# A nanobody against a helix-turn-helix protein, side chain by side chain

The starting design is a 118-residue nanobody that rests all three of its binding loops, the CDRs, on a sigma factor-like helix-turn-helix DNA-binding protein from Candidatus Binatus sp. All structures and binding effects described here are predictions rather than measurements, and they may be mistaken.

Target sequence, possibly one domain of the protein: MKRQLNARKSTLPDVNHREDEARQLLAALPSQEQRIVRMRFGIDSEDYAVKEVARVLGISEAEVRTVEDKFLGRFRQTGPT

Starting nanobody: QVQLVESGGGLVRPGGSLRLSCAASGSISLVIRMGWYRQAPGKQRELVARITLLGYANYADSVKGRFTISRDNAKNAVYLQMNSLKPEDTAVYYCNAYVYGLGLGDYWGQGTQVTVSS

Predicted complex (target, then binder):
């Protein structure tokens, strides 16, 4: 009980939790998926549109969107219950 | 649904400074990128500066060394420090944000006027 309550409290005021979570999720992806996310969302470069990422990496736009949805899904917000 | 609220525009003499602020509010899970564009009368809107999730900043050549973009992720806010202002910097400055909320969306502020004149 105390540990879960403290974890919830620790996420509210932290400035960098979203950034740290994004870094950790990125590092856990296969290297091709890391390349897609880095380009798509400008992690350490300019961000690129789906079409341009697909062209540069030689993959379909659908593959790019699948990877971005996988990455973004960890940040999905649900409405009030 | 995301709203961008801008402030900090105004009238300043050449060589002066201004600081623009923009805060994003609404249904936000992650702010991918925030930035500033500008549009002078009769010209196309152009990128001024943008900053990504992990702090990668990109600038138009015409403002490099004079303008600095920064972001405060706790506030979902972006700032543009504009130093050594020139008459050519006169424009309406628009905040822009690429945000994951209910889905991915690109949002724009209503703009703030910056006028650099003697």
């Amino acid at each position: 009980m105390k540990r879960q309550l403290n974890a919830r409290k620790s996420t509210l005021p932290d400035v960098n939790h979203r950034e740290d979570e994004a870094r950790q999720l990125l590092a856990a992806l296969p290297s091709q998926e890391q390349r897609i996310v880095r380009m798509r969302f400008g992690i350490d470069s300019e961000d690129y549109a789906v079409k341009e990422v697909a062209r540069v990496l030689g993959i379909s736009e659908a593959e790019v969107r699948t990877v971005e949805d996988k990455f973004l899904g960890r940040f999905r917000q649900t409405g009030p219950t | 649904q995301v709203q961008l609220v801008e402030s900090g525009g105004g009238l300043v003499r050449p060589g002066g400074s201004l600081r623009l602020s923009c805060a994003a509010s609404g249904s936000i899970s992650l702010v991918i990128r925030m930035g500033w564009y500008r549009q002078a009368p009769g010209k196309q809107r152009e990128l001024v500066a943008r900053i990504t999730l992990l702090g990668y900043a990109n600038y138009a050549d015409s403002v490099k060394g004079r303008f600095t973009i920064s972001r405060d992720n706790a506030k979902n806010a972006v700032y543009l420090q504009m130093n050594s202002l020139k008459p050519e910097d006169t424009a309406v400055y628009y905040c822009n944000a690429y945000v994951y909320g209910l889905g991915l969306g690109d949002y724009w502020g209503q703009g703030t006027q910056v006028t650099v004149s003697s």

Residues are numbered sequentially along each chain, without an antibody numbering scheme. CDR1 sits against the target's F41 and F75. CDR2 follows the target loop from G42 to the acidic E46 and D47, and also reaches the helix carrying E19 and R23. CDR3 meets the target's R40, L72, F75 and R76.

Each step makes substitutions, chosen by a script, in the working design, meaning the best nanobody so far.

## The flanks of the interface

Q: Step 1 is S29Y/T52N/Y100M. The binder's S29 and T52 hydrogen-bond to the target backbone at F75 and G42, respectively, while Y100 lies against target L72, F75 and R76. What happens when all three change?

A: Predicted affinity decreases, and the starting design stays. The variant has no reliable placement on the target, so the loss cannot be traced to any one substitution.

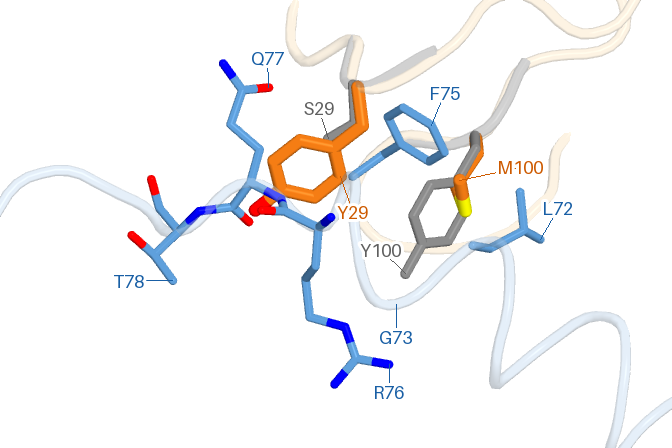
S29Y and Y100M laid onto the earlier pose near target L72, F75 and R76, with old side chains gray, new ones orange and target residues blue. Here and below, any dashes link polar atoms that lie close in one sampled model; some don't hold up in repeat predictions, and the text doesn't count them.

Q: Step 2 is Y100I alone. Besides its packing, the tyrosine hydrogen-bonds to target R76. How does isoleucine compare?

A: This is a poorer predicted binder, again with an uncertain pose. A short, branched side chain probably lacks the ring's reach, and it has no hydrogen-bonding group.

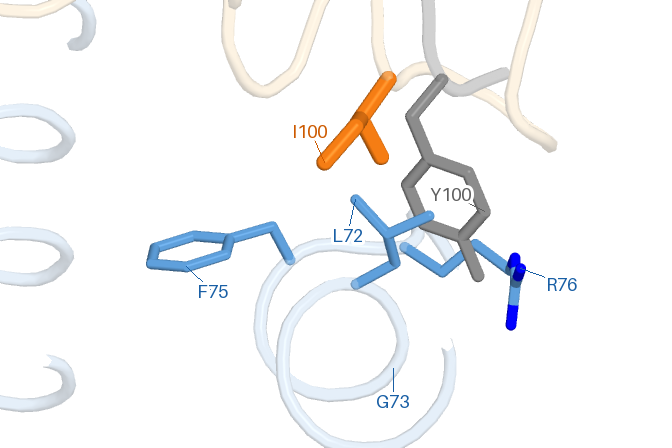
Y100I beside target L72, G73, F75 and R76.

Q: Step 3 is S27D/I32V/Y56W. S27 grazes target Q77, I32 rests on target F41, and Y56 lies along target D44, S45 and E46. What is the combined effect?

A: The predicted effect is strongly negative. No dependable pose emerges to explain it, and the starting sequence remains the working design.

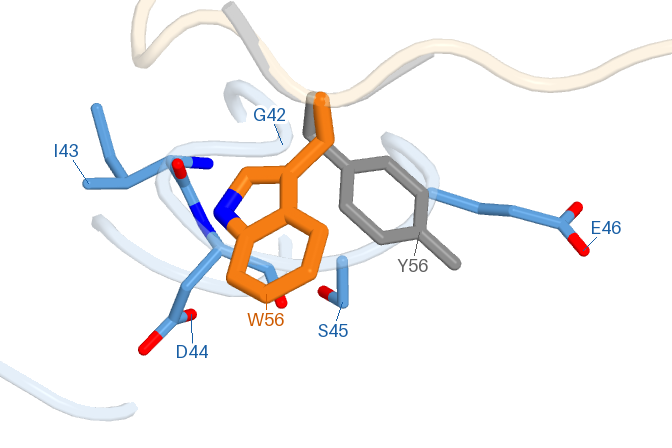
Y56W laid onto the earlier pose, beside the target loop from G42 to E46.

## The E19 helix and the binding loops

Q: Step 4 is L54F. The leucine sits among target E19, R23 and I43. What does an aromatic ring do there?

A: Predicted affinity increases, and L54F enters the working design. F54 keeps those neighbors, adds target A22 and makes a backbone hydrogen bond to R23. The pose shifts, and binder N58 gains a hydrogen bond to target E46. The larger ring probably fills the space between helix and loop more fully.

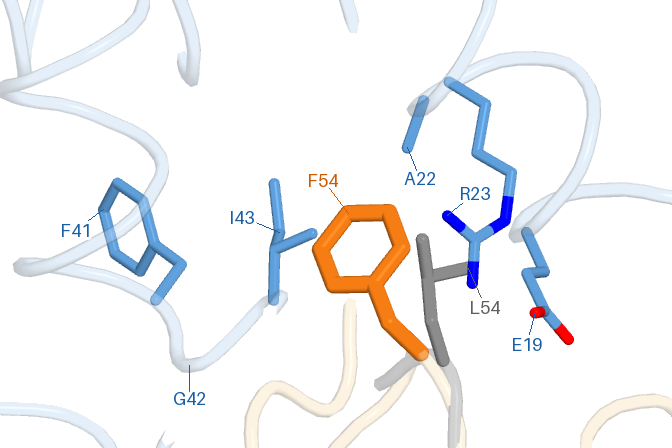
L54F among target E19, A22, R23 and I43.

Q: Step 5 is G103R, at a CDR3 glycine with no lasting target contact. Does a positive charge matter here?

A: Predicted affinity is essentially unchanged, and the glycine stays. The arginine finds no steady partner either, which likely explains the neutral result.

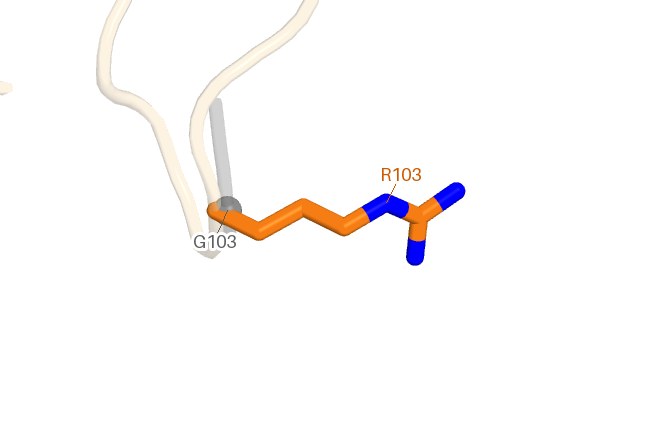
G103R, with no target residue close enough to be drawn.

Q: Step 6 is S29T/Y100L. In the shifted pose, S29 only brushes target R18 and F75, while Y100 contacts target L72 and hydrogen-bonds to R76. How does the pair fare?

A: The variant is expected to be a weaker binder. T29 remains peripheral, and L100 keeps the packing but loses the hydrogen bond. Binder R50 and L102 gain interactions, while F54 loses its bond to target R23. Together with step 2, this suggests that tyrosine offers more than hydrophobic bulk, although S29T may contribute.

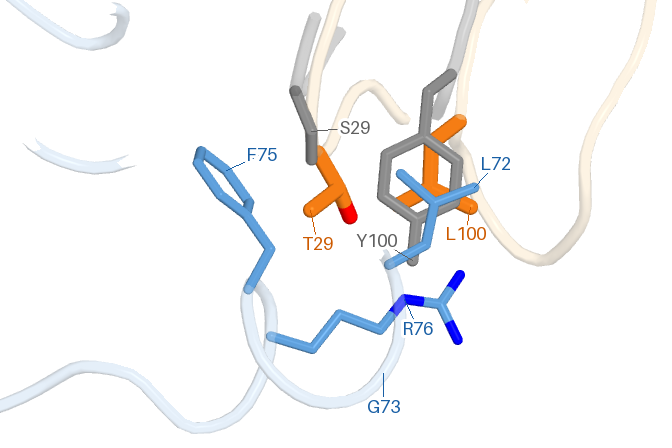
Y100L and S29T near target L72, F75 and R76.

Q: Step 7 is I32V/F54I. I32 touches target F41, and F54 contacts target E19, A22, R23 and I43. What follows from valine and isoleucine in their places?

A: Predicted affinity decreases sharply, and the nanobody cannot be placed with confidence. Losing the ring is a plausible cause, but I32V was also part of the large loss in step 3.

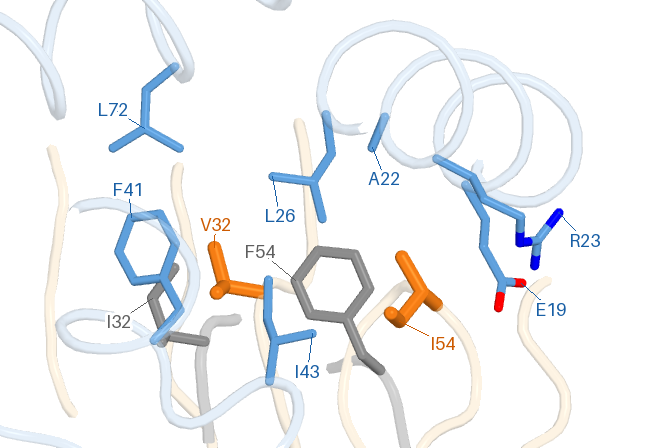
F54I and I32V with target E19, A22, R23, F41 and I43.

## The F75 patch and the acidic loop

Q: Step 8 is L30I. The leucine leans on target R18 and F75. Does moving its branch point make a difference?

A: The predicted effect is negative, so leucine stays. I30 touches the same residues, and the contacts do not explain the loss.

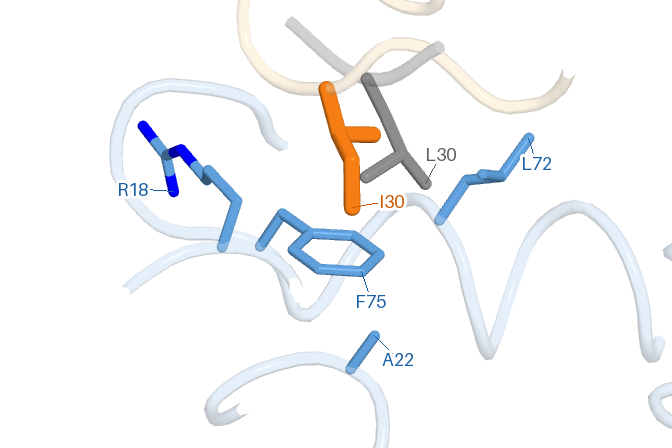
L30I beside target R18, A22, L72 and F75.

Q: Step 9 is Y56I, replacing the ring that lies along target D44, S45 and E46. How does an aliphatic side chain do?

A: It makes a poorer predicted binder. I56 only skims target I43, the pose moves, and binder R50 loses its salt bridge to target E46. Isoleucine seems too short and nonpolar for this stretch of loop.

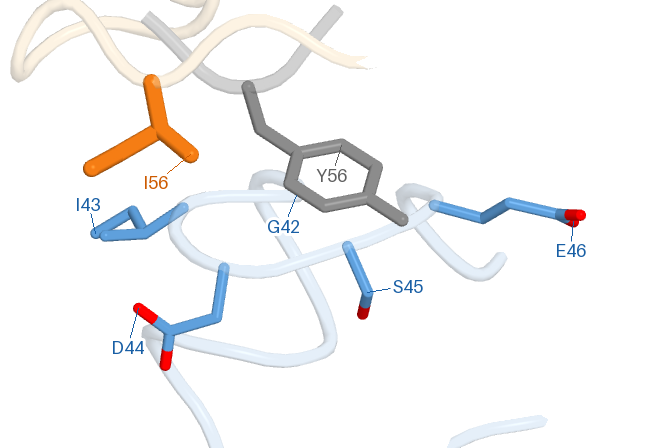
Y56I beside target I43, D44, S45 and E46.

Q: Step 10 is S29L/L30I/I32L, all in CDR1. S29 lightly touches target R18 and F75, L30 rests against both, and I32 meets target F41. What do the three do together?

A: The result is a better predicted binder and becomes the working design. L29 reaches target R76 and makes a backbone hydrogen bond to R18, I30 keeps the same neighbors, and L32 spans target F41 and L72. The binder's G101 and L102 backbones also bond to R76, and its R50 gains a salt bridge to target D47.

Because L30I alone is unfavorable, the gain probably comes from one or both new leucines, unless I30 behaves differently beside them.

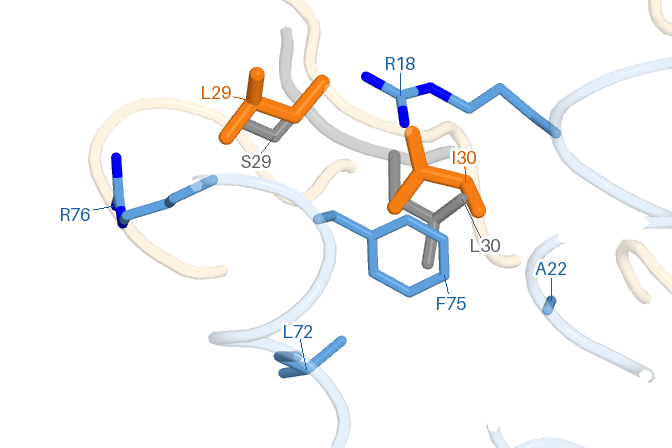
S29L and L30I near target R18, F75 and R76.

Q: Step 11 is T52F/Y56R. T52 hydrogen-bonds to the backbone of target G42 and touches D47, while Y56 covers target D44 to E46. What comes of a ring at 52 and a charge at 56?

A: Predicted affinity increases, and both substitutions are carried forward. F52 gives up the hydrogen bond but still lies against G42 and D47. R56 bonds to the target backbone at G42, I43 and S45. Elsewhere, L29 adds target F75, and F54 reaches target L26 while losing its bond to R23.

Arginine plausibly suits this acidic loop because it is long, positive and able to donate hydrogen bonds to backbone carbonyls, though its share cannot be separated from that of F52.

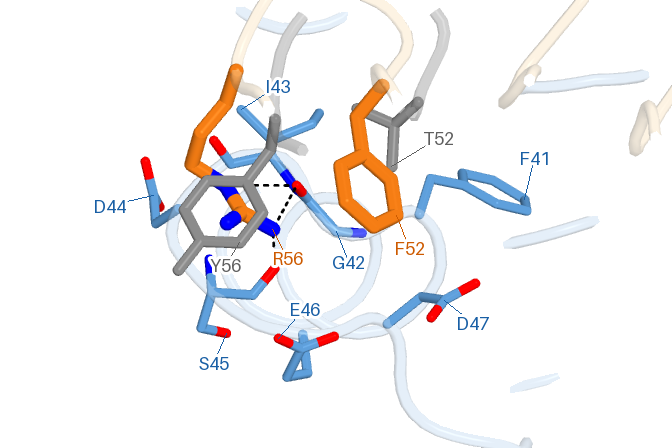
Y56R and T52F along the target segment from F41 to D47.

## CDR2 and the surfaces around F41

Q: Step 12 is F54P. The phenylalanine now nestles among target E19, A22, R23, L26 and I43. What does proline do in its place?

A: The variant is expected to be a much weaker binder, and its pose is unresolved. Proline removes the aromatic surface and restricts the backbone, either of which could unsettle CDR2.

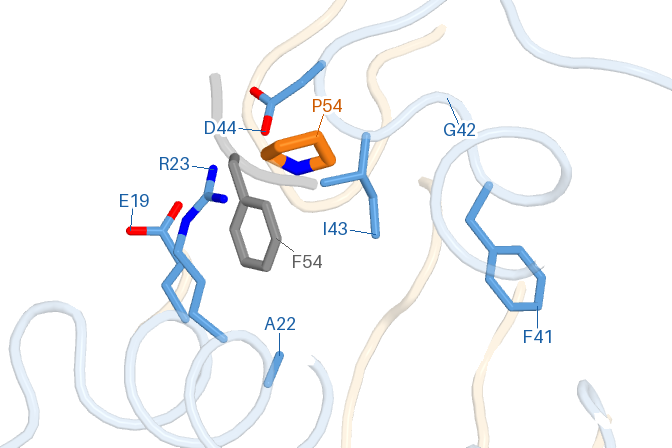
F54P near target E19, A22, R23 and I43.

Q: Step 13 is L29R/F52G/Y98T. L29 contacts target R18, F75 and R76, and F52 covers target G42 and D47. Y98 hydrogen-bonds to target R40 and rests on F41. How does this combination compare?

A: It is a far poorer predicted binder. The pose shifts, G52 and T98 have no stable contacts, and R29 keeps the bond to R18 but lies against target Q77. R56 loses part of its hold on the loop, and a salt bridge from binder R71 to target E19 disappears. Removing both rings probably leaves the interface underpacked.

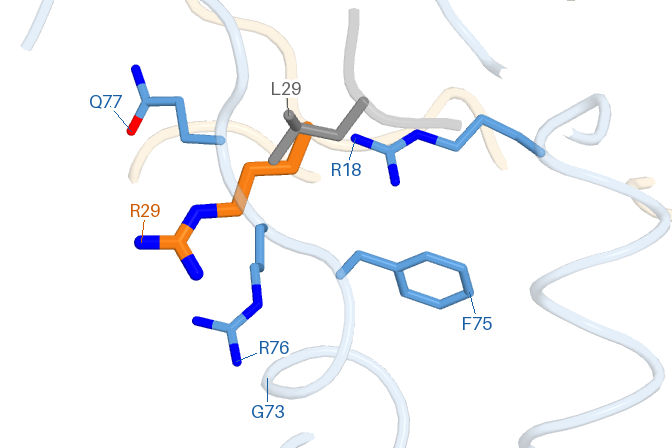
L29R near target R18, F75, R76 and Q77.

Q: Step 14 is F52A/R56N/Y98L. F52 and R56 engage the target's acidic loop, and Y98 meets its R40 and F41. What is the effect of smaller side chains?

A: Predicted affinity decreases. A52 hardly reaches the target, N56 retains a hydrogen bond only to the I43 backbone, and L98 keeps F41 but loses R40. The binder's R71 salt bridge also goes. The loss is milder than in step 13, perhaps because these replacements preserve some contact.

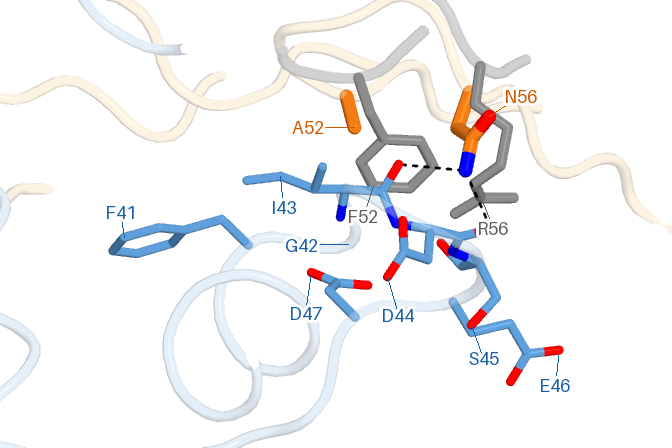
R56N and F52A beside target G42, I43, D44 and D47.

Q: Step 15 is L29I/L53I/Y98D. L29 lies against target F75 and R76, L53 grazes target E19, A22 and F71, and Y98 contacts target R40 and F41. What do two isomer swaps and an acid bring?

A: The predicted effect is large and negative, with no trustworthy pose. Aspartate could pair with R40 in principle, but it may be too short and would cover F41 poorly. The isoleucines could also be responsible.

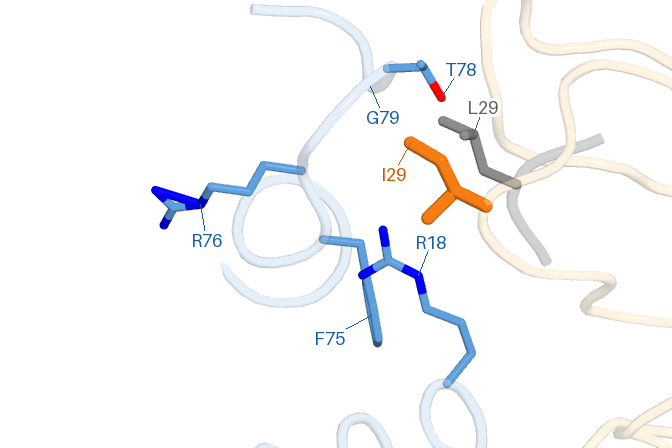
L29I beside target R18, F75 and R76.

## CDR2 and the contact with L72

Q: Step 16 is F54Y/L104G. F54 sits between the target's E19 helix and I43, while L104 touches target L72. What happens on adding a hydroxyl to one and removing the other's side chain?

A: Predicted affinity decreases steeply. No clear binding arrangement emerges, and this step alone cannot separate the two substitutions.

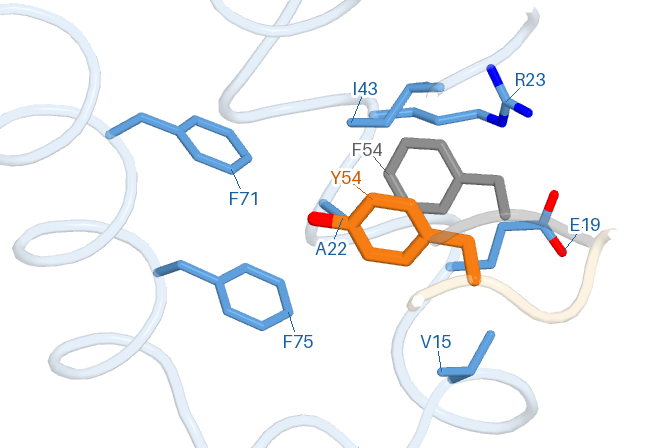
F54Y near target E19, A22, R23, I43 and F71.

Q: Step 17 is R50S/F52S/L104I. R50 forms salt bridges with target E46 and D47, F52 lies on target G42 and D47, and L104 meets target L72. How do two serines and an isoleucine fare?

A: This design is expected to be a far weaker binder. S50 loses both salt bridges, and I104 makes only glancing contact. S52 bonds to the target's I43 backbone, but R56 trades its bonds to G42 and I43 for one to D44. Lost charge pairing and thinner packing probably both count.

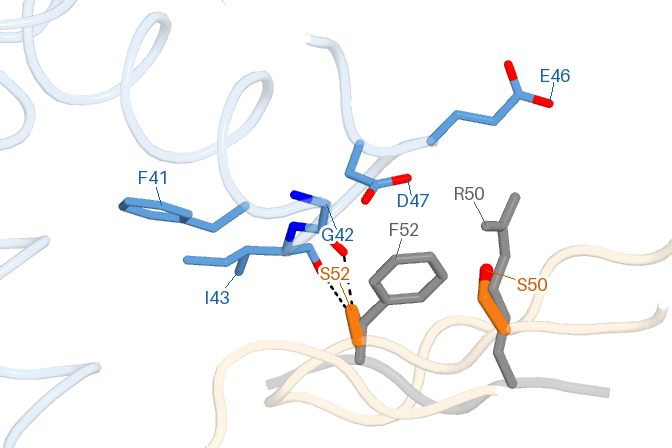
F52S and R50S near target G42, I43, E46 and D47.

Q: Step 18 is F54Y by itself, on the ring surrounded by target E19, A22, R23, L26 and I43. What does the hydroxyl alone do?

A: The predicted effect is strongly negative, and phenylalanine stays. Y54 hydrogen-bonds to the R23 backbone but loses A22 and L26, while binder R56 loses its bond to I43 and its packing on D44. The hydroxyl probably keeps the ring from seating in a snug, nonpolar space. This substitution could be enough to explain step 16, leaving the effect of L104G unknown.

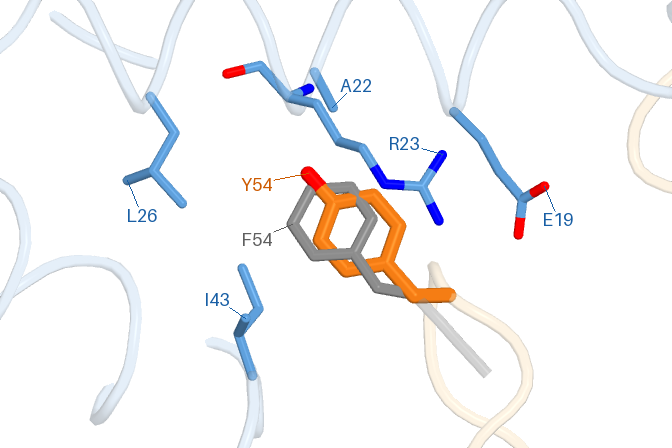
F54Y among target E19, A22, R23, L26 and I43.

## The whole interface

The best design overall comes from step 11. It carries S29L/L30I/I32L/T52F/L54F/Y56R and is a far better predicted binder than the start.

Final nanobody: QVQLVESGGGLVRPGGSLRLSCAASGSILIVLRMGWYRQAPGKQRELVARIFLFGRANYADSVKGRFTISRDNAKNAVYLQMNSLKPEDTAVYYCNAYVYGLGLGDYWGQGTQVTVSS

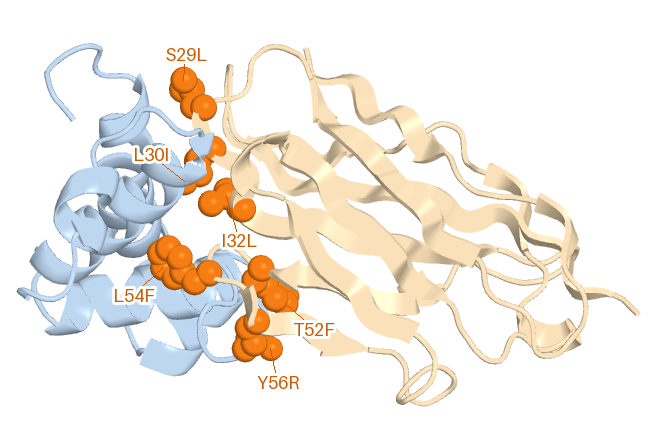
The final complex, with the target pale blue, the binder pale orange and side chains that differ from the start as orange spheres.

The clearest preference in these predictions is for phenylalanine at binder position 54, against target A22, L26 and I43. Leucine does less well, and tyrosine or proline much less well.

Along the target's acidic loop, the predictions favor long, positive side chains: binder R33 and R50 for salt bridges, and R56 for hydrogen bonds to the backbone, with F52 packed alongside. Support for these comes from contacts and combined substitutions, so their individual weights are uncertain.

Over target F41, L72 and F75, they favor a hydrophobic CDR1, with leucines at 29 and 32 as part of a set. I30 comes with that set but shows no benefit of its own. In CDR3, they favor tyrosine at 100 and, less directly, at 98, each combining packing with a hydrogen bond to a target arginine.

The predictions argue against shrinking these contact residues, against isoleucine at 56 or 100, and against adding a polar group to the ring at 54, even when it gains a hydrogen bond. Charge appears useful where it can reach a partner, and at position 103 it brings no predicted gain.